Substitutions in a minibinder against an Aeromonas DUF2384 domain-containing protein

The target was a DUF2384 domain-containing protein from Aeromonas, possibly a single domain of it.

Target sequence: MPCDPLGAHQWIVAGVAPDIVYRLAELMKTDVGTVCQWADIGQSTLARKLRIAAPLSISQGARVYGVAQALDAALVFHRNDTVKTLSWLNRTAWGLGGVAPAKLLATPMGVQAVVDLVGRIRHGVCL

Starting binder sequence: DREIERRILRALRSGDPLELYDILFRLARKDPSLLEEYERRLAGRMSPSERETYRKVAEIVLADV

Computed backbone of the complex, before any changes:
């Protein structure tokens, strides 16, 4: 999955395979329903697209890309500790407007807020 | 008061600067001067490295509140 904005755009418009949602669930050692909630994708919609080998829509693919960005930043910050990462994602973050970071992942602006906070603390503290 | 101190020290010792950020953000929203007050109260219970971490996180918090 590309890290640069133009590569990400091209990857999304080419049609994201729905199996990425399952791979993100495996990465986080969590269930697919949780990833669907983060990305605001219906589980029945995902299951159908898998069954018929259809790609995610552009908007669904963009949301999944954003979720993956936020998960990567949070995992890197927590040195790949999935338990700590999930705990933080579900804990109220007062610096993010008093909501859990997991509630921000379905929009690019929410993803940016999460990634920016984690990045500023990681680089400012020199972990 | 003492609970806040324990949470700060726990966050520093566990290497959880995101938790530290959240604690200090809440304090600074109430009164930004509390960040320096708690630093002074905890100084004898922080290593030099932990105190540096506290100051760096506090600086980020003060820019954000």
């Amino acid at each position: 999955m590309p890290c640069d904005p133009l590569g990400a755009h091209q990857w999304i418009v080419a049609g994201v395979a729905p199996d990425i949602v399952y791979r993100l669930a495996e990465l986080m050692k969590t269930d697919v329903g949780t990833v669907c909630q983060w990305a605001d994708i219906g589980q029945s919609t995902l299951a159908r697209k898998l069954r018929i080998a259809a790609p995610l829509s552009i908007s669904q693919g963009a949301r999944v890309y954003g979720v993956a960005q936020a998960l990567d930043a949070a995992l890197v910050f927590h040195r790949n500790d999935t338990v700590k990462t999930l705990s933080w994602l579900n804990r109220t973050a007062w610096g993010l407007g008093g909501v859990a970071p997991a509630k921000l992942l379905a929009t690019p602006m929410g993803v940016q807020a999460v990634v920016d906070l984690v990045g500023r603390i990681r680089h400012g503290v020199c972990l | 008061d003492r609970e806040i101190e324990r949470r700060i020290l726990r966050a520093l010792r566990s290497g959880d600067p995101l938790e530290l950020y959240d604690i200090l953000f809440r304090l600074a929203r109430k009164d930004p001067s509390l960040l320096e007050e708690y630093e002074r109260r905890l100084a004898g219970r922080m290593s030099p490295s932990e105190r540096e971490t506290y100051r760096k996180v506090a600086e980020i918090v003060l820019a954000d509140v």

All structures and outcomes below were computed predictions, judged at the binding interface, and none was measured.

1. D22E lengthened the binder's Asp22, a helix 2 residue that lay against the target's loop residue Trp94 and hydrogen-bonded to its backbone. The mutant was predicted to bind less strongly than the starting design, which remained the running best. It could not be placed reliably on the target. Glutamate has the same charge, so its extra methylene probably spoiled the hydrogen-bond geometry.

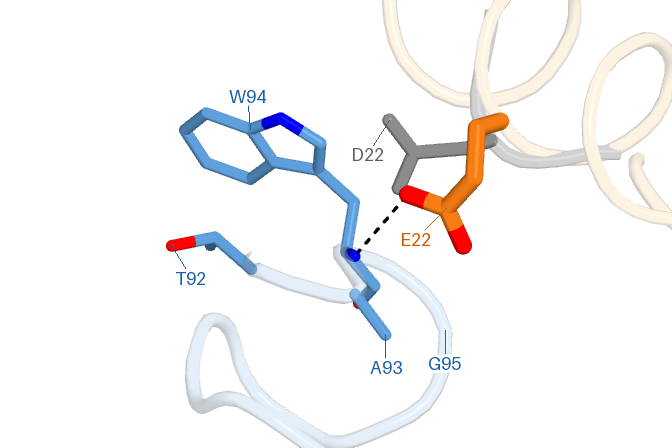
D22E beside target Thr92, Ala93, Trp94 and Gly95, with the old side chain gray, the new one orange and target residues blue. Here and below, any dashes link polar atoms that lie close in one sampled model; the text goes by what most predictions agree on, which may be fewer bonds.

2. F25S replaced the binder's Phe25, which rested on target Trp94 and Gly95 from helix 2. With serine installed, the design was modelled as an inferior binder and was dropped. Its position on the target was uncertain. A small polar side chain presumably could not cover the loop as the flat ring had.

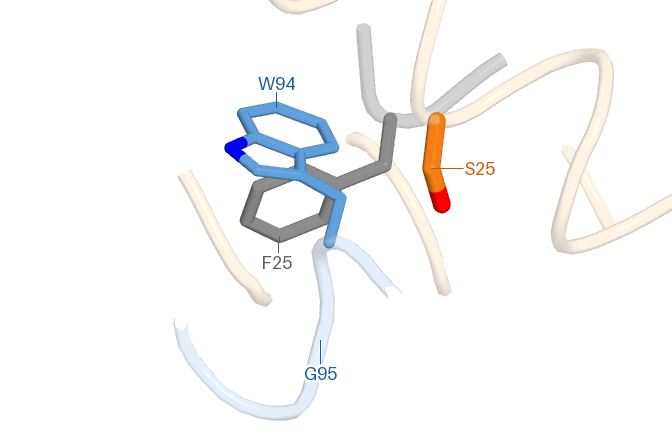
F25S with target Trp94 and Gly95.

3. L18Y altered the binder's Leu18, also in helix 2, which nestled among target Phe77, Trp88, Val118 and Ile121. Predicted binding was greatly diminished, and leucine stayed. No dependable complex emerged. This hydrophobic cluster probably had too little room for a rigid ring bearing a polar hydroxyl.

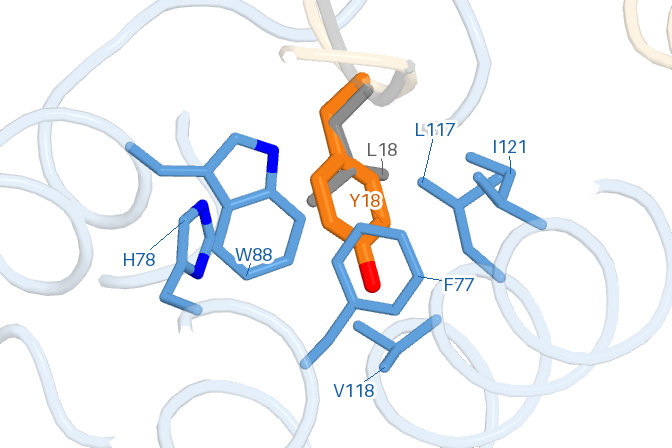
L18Y with target Phe77, His78, Trp88, Leu117, Val118 and Ile121.

4. P17A changed the binder's Pro17, a helix 2 residue in contact with target Phe77, Ile121, Val125 and Leu127. The mutant was computed to bind more strongly and became the running best. Ala17 only grazed Phe77, Ile121 and Val125, so added contact did not explain the gain. A smaller residue may have let the helix settle more comfortably.

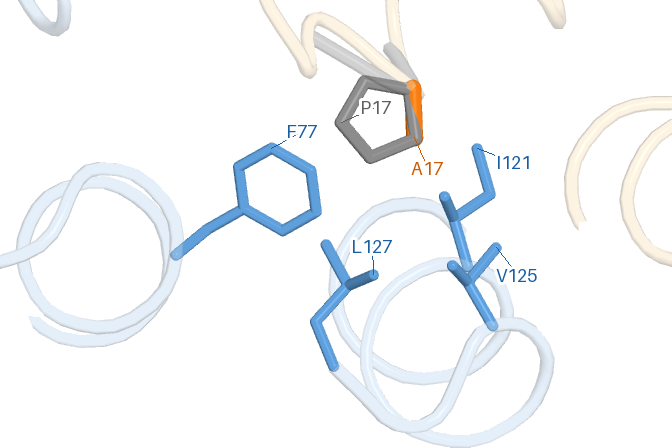
P17A with target Phe77, Ile121, Val125 and Leu127.

5. D64M replaced the binder's Asp64, which formed a salt bridge from helix 4 to target Arg120. With methionine there, the design was expected to be a far inferior binder and was set aside. Its binding mode was unresolved. The likely cost was aspartate's particular pairing with the arginine, which a neutral side chain could not reproduce.

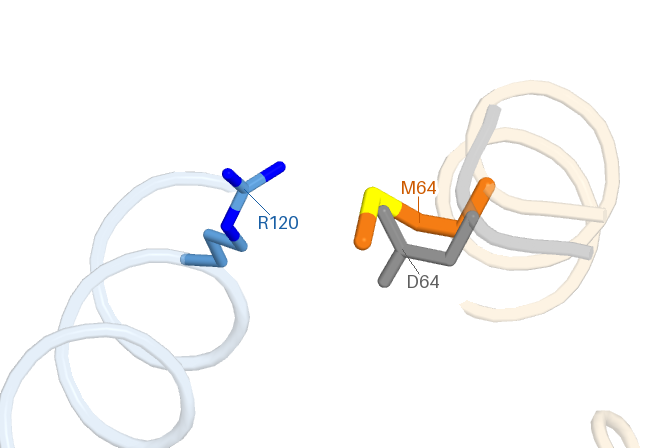
D64M with target Arg120.

6. Y21F removed the hydroxyl from the binder's Tyr21, which reached from helix 2 to target Gly95, Leu117 and Ile121. Modelled binding was diminished, so tyrosine was retained. Phe21 still met Leu117 and Ile121 but lost Gly95, suggesting that the hydroxyl end helped span the gap between the target's helix and loop.

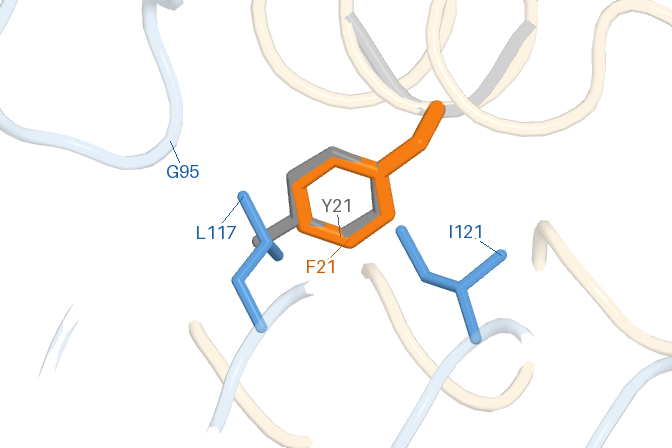
Y21F with target Gly95, Leu117 and Ile121.

7. Y21H put a smaller, more polar ring in place of the same tyrosine. This mutant was predicted to bind less strongly than the running best and was not kept. His21 likewise touched target Leu117 and Ile121 but missed Gly95. Both results pointed to a need for tyrosine's full length.

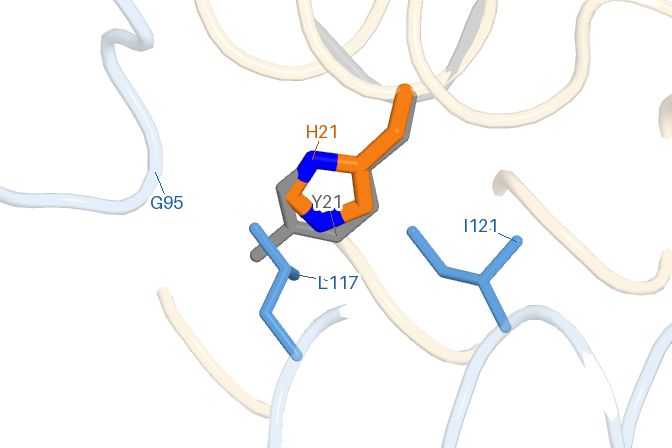
Y21H with target Gly95, Leu117 and Ile121.

8. F25M exchanged the binder's ring on target Trp94 and Gly95 for a flexible hydrophobic chain. The computation made this a much poorer binder, and it was discarded. Met25 kept Trp94 but no longer reached Gly95. Hydrophobicity alone apparently could not replace a broad, flat surface.

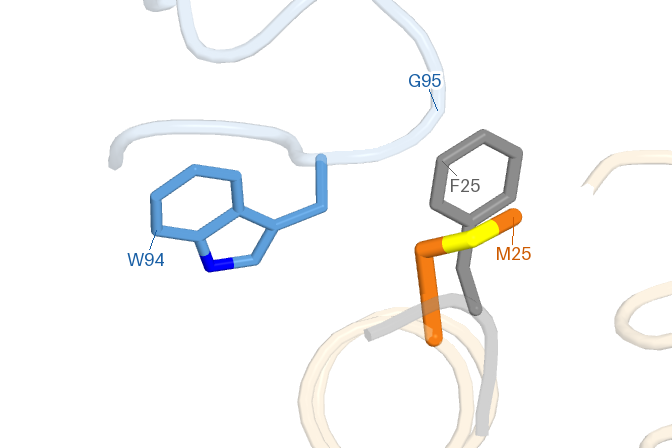
F25M with target Trp94 and Gly95.

9. F25Q offered the same target loop a polar amide in place of the binder's Phe25. Predicted binding was sharply diminished, and the running best stood. The model found no convincing placement. Like serine and methionine, glutamine lacked an aromatic ring, the probable requirement here.

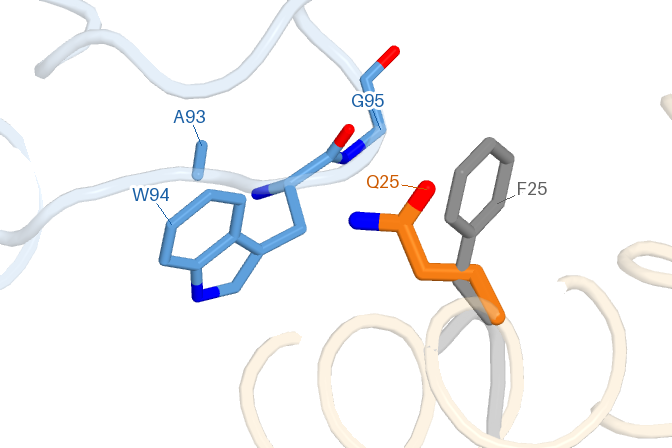
F25Q laid onto the earlier design's pose, with target Ala93, Trp94 and Gly95.

10. L18Y was tried again, now in the binder carrying P17A, where Leu18 contacted target Phe77, Trp88 and Ile121. The mutant was computed to bind far less strongly and was dropped. Its docking was again uncertain. Shrinking the neighboring residue had seemingly not made room for tyrosine.

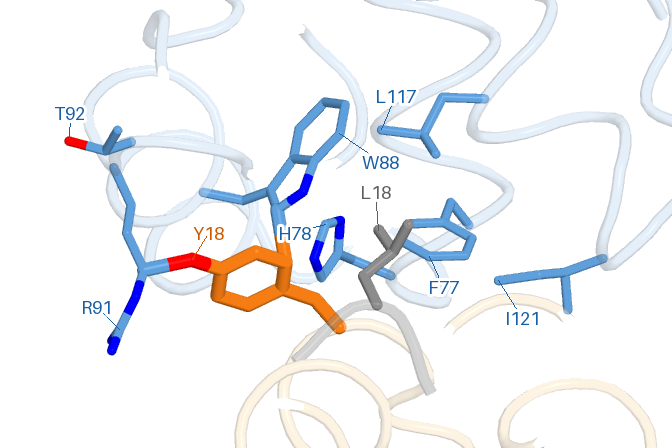
L18Y with target Phe77, His78, Trp88, Arg91, Thr92, Leu117 and Ile121.

11. D64P put proline in place of the binder's aspartate that paired with target Arg120. The resulting design was modelled as a greatly inferior binder, and Asp64 stayed. No trustworthy arrangement of the pair was obtained. Proline could not form the salt bridge and, lacking a backbone NH, may also have disturbed the end of helix 4.

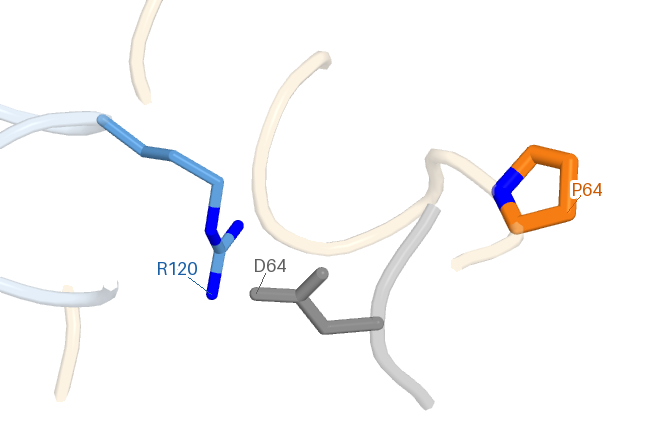
D64P laid onto the earlier design's pose, with target Arg120.

12. D64E lengthened the binder's acidic partner for target Arg120 by one methylene. Expected binding fell steeply, and the substitution was not adopted. Glu64 still formed the salt bridge, so the contacts did not account for the loss. Taken with methionine and proline, this suggested that aspartate's short reach mattered along with its charge.

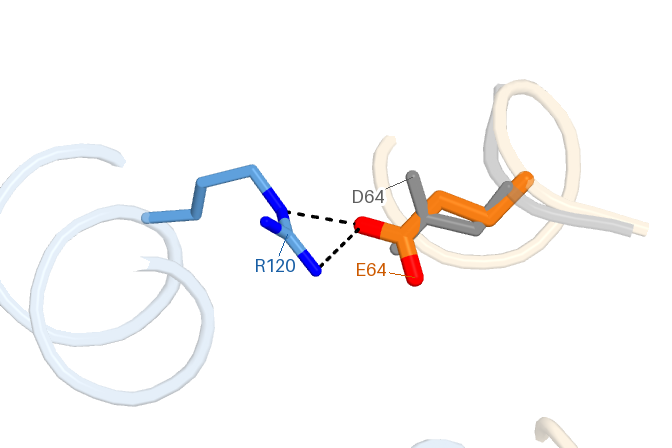
D64E with target Arg120.

13. D22N converted the binder's Asp22, which touched target Trp94 and hydrogen-bonded to its backbone, into a neutral amide of similar size. The mutant was predicted to bind far more strongly and became the running best. Asn22 hydrogen-bonded to the backbones of both Thr92 and Trp94 and lay against Ala93 and Trp94. An amide can donate as well as accept hydrogen bonds, which probably suited this loop, and asparagine did so without glutamate's extra length.

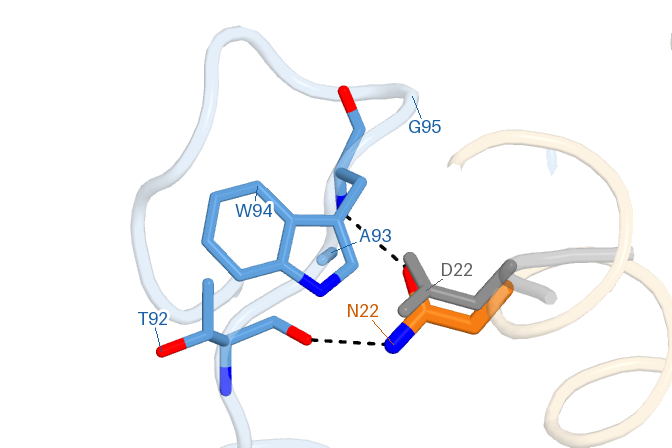
D22N with target Thr92, Ala93, Trp94 and Gly95.

14. E59A trimmed the binder's Glu59, a helix 4 residue with no persistent contact with the target. With alanine installed, the design was computed to be a roughly equivalent binder, and the running best was unchanged. Ala59 also stayed clear of the target, which probably explained the tolerance.

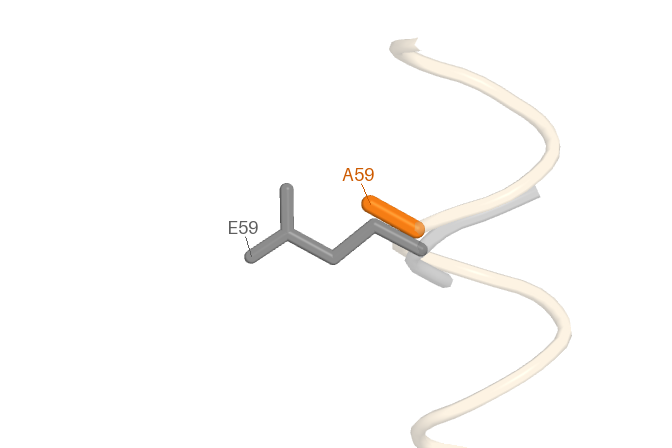
E59A, with no target residue close enough to be drawn.

15. R29Q removed the charge of the binder's Arg29, which lay in helix 2 without steadily touching the target. Predicted binding was enhanced, and this mutant became the running best. Gln29 just brushed target Trp94, too lightly to explain the gain with certainty. A shorter, neutral side chain may have sat more easily beside the loop.

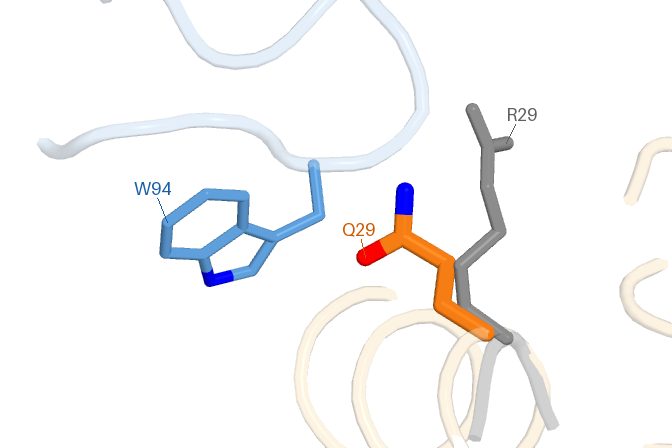
R29Q with target Trp94.

16. R51Q made the same exchange at the binder's Arg51, in helix 4, which had no lasting hold on the target. The mutant was modelled to bind about as strongly as the running best and was not carried forward. Gln51 made no regular contact either. Elsewhere, the binder's Asn22 stopped packing against target Trp94, at no evident cost.

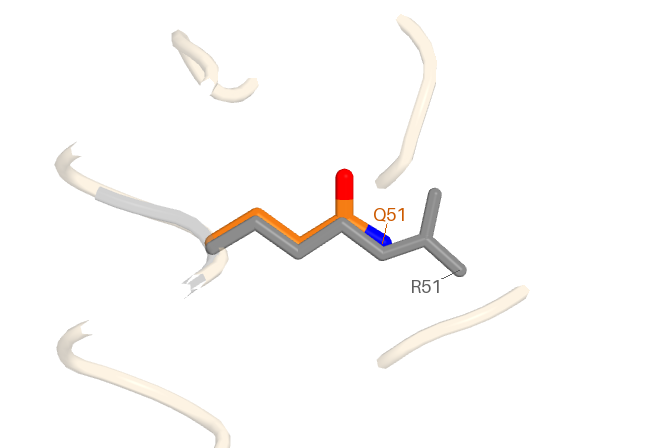
R51Q, with no target residue near enough to be drawn.

17. A17Q enlarged the binder's Ala17, which by then rested on target Val125. With glutamine installed, the design was predicted to be a far inferior binder, so alanine stayed. Gln17 still touched Val125, and the binder's Ile60 gained contact with target Gly124, leaving the loss unexplained by contacts alone. Since alanine had also outperformed proline, this hydrophobic spot probably favored a small nonpolar residue.

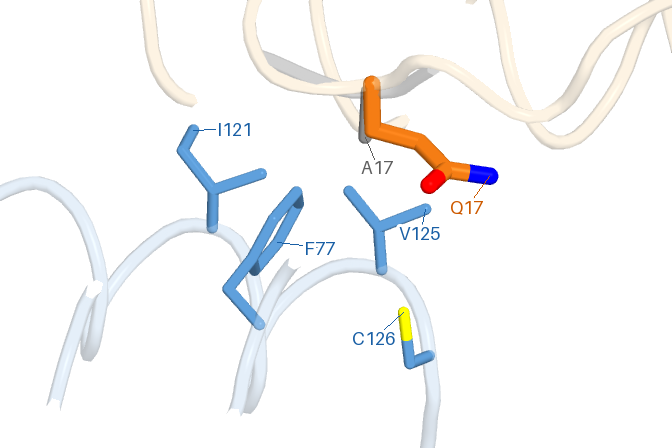
A17Q with target Phe77, Ile121, Val125 and Cys126.

The best design overall carried P17A, D22N and R29Q. It was predicted to bind far better than the starting design, and its interface was modelled with confidence.

Final binder sequence: DREIERRILRALRSGDALELYNILFRLAQKDPSLLEEYERRLAGRMSPSERETYRKVAEIVLADV

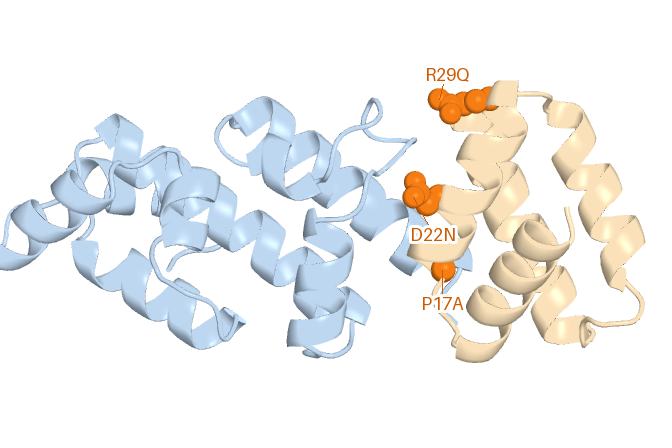
The whole final complex, with the target pale blue, the binder pale orange and the side chains that differ from the start as orange spheres.

Against the target's hydrophobic helical surface, the predictions favored a small alanine at binder position 17, beside Val125, and leucine at 18, among Phe77, Trp88, Val118 and Ile121. Tyrosine at 21 linked target Leu117 and Ile121 to Gly95. Along the target's loop, they favored asparagine at 22 for hydrogen bonds to the Thr92 and Trp94 backbone, and phenylalanine at 25 over Trp94 and Gly95. Glutamine was preferred to arginine at 29, although it held no steady contact in the final complex. From helix 4, target Arg120 was best served by aspartate at 64.

Other binder contacts went untested: Glu19 formed a salt bridge with target Arg91, Arg26 lay on Trp94, Lys56 and Val57 on Val125, and Ile60 on Ile121. The substitutions at binder positions 51 and 59 made little difference. The predictions argued against added bulk at 17 or 18, shorter rings at 21, an acid at 22, loss of the aromatic ring at 25, and the replacements tried at 64, even one that kept the charge.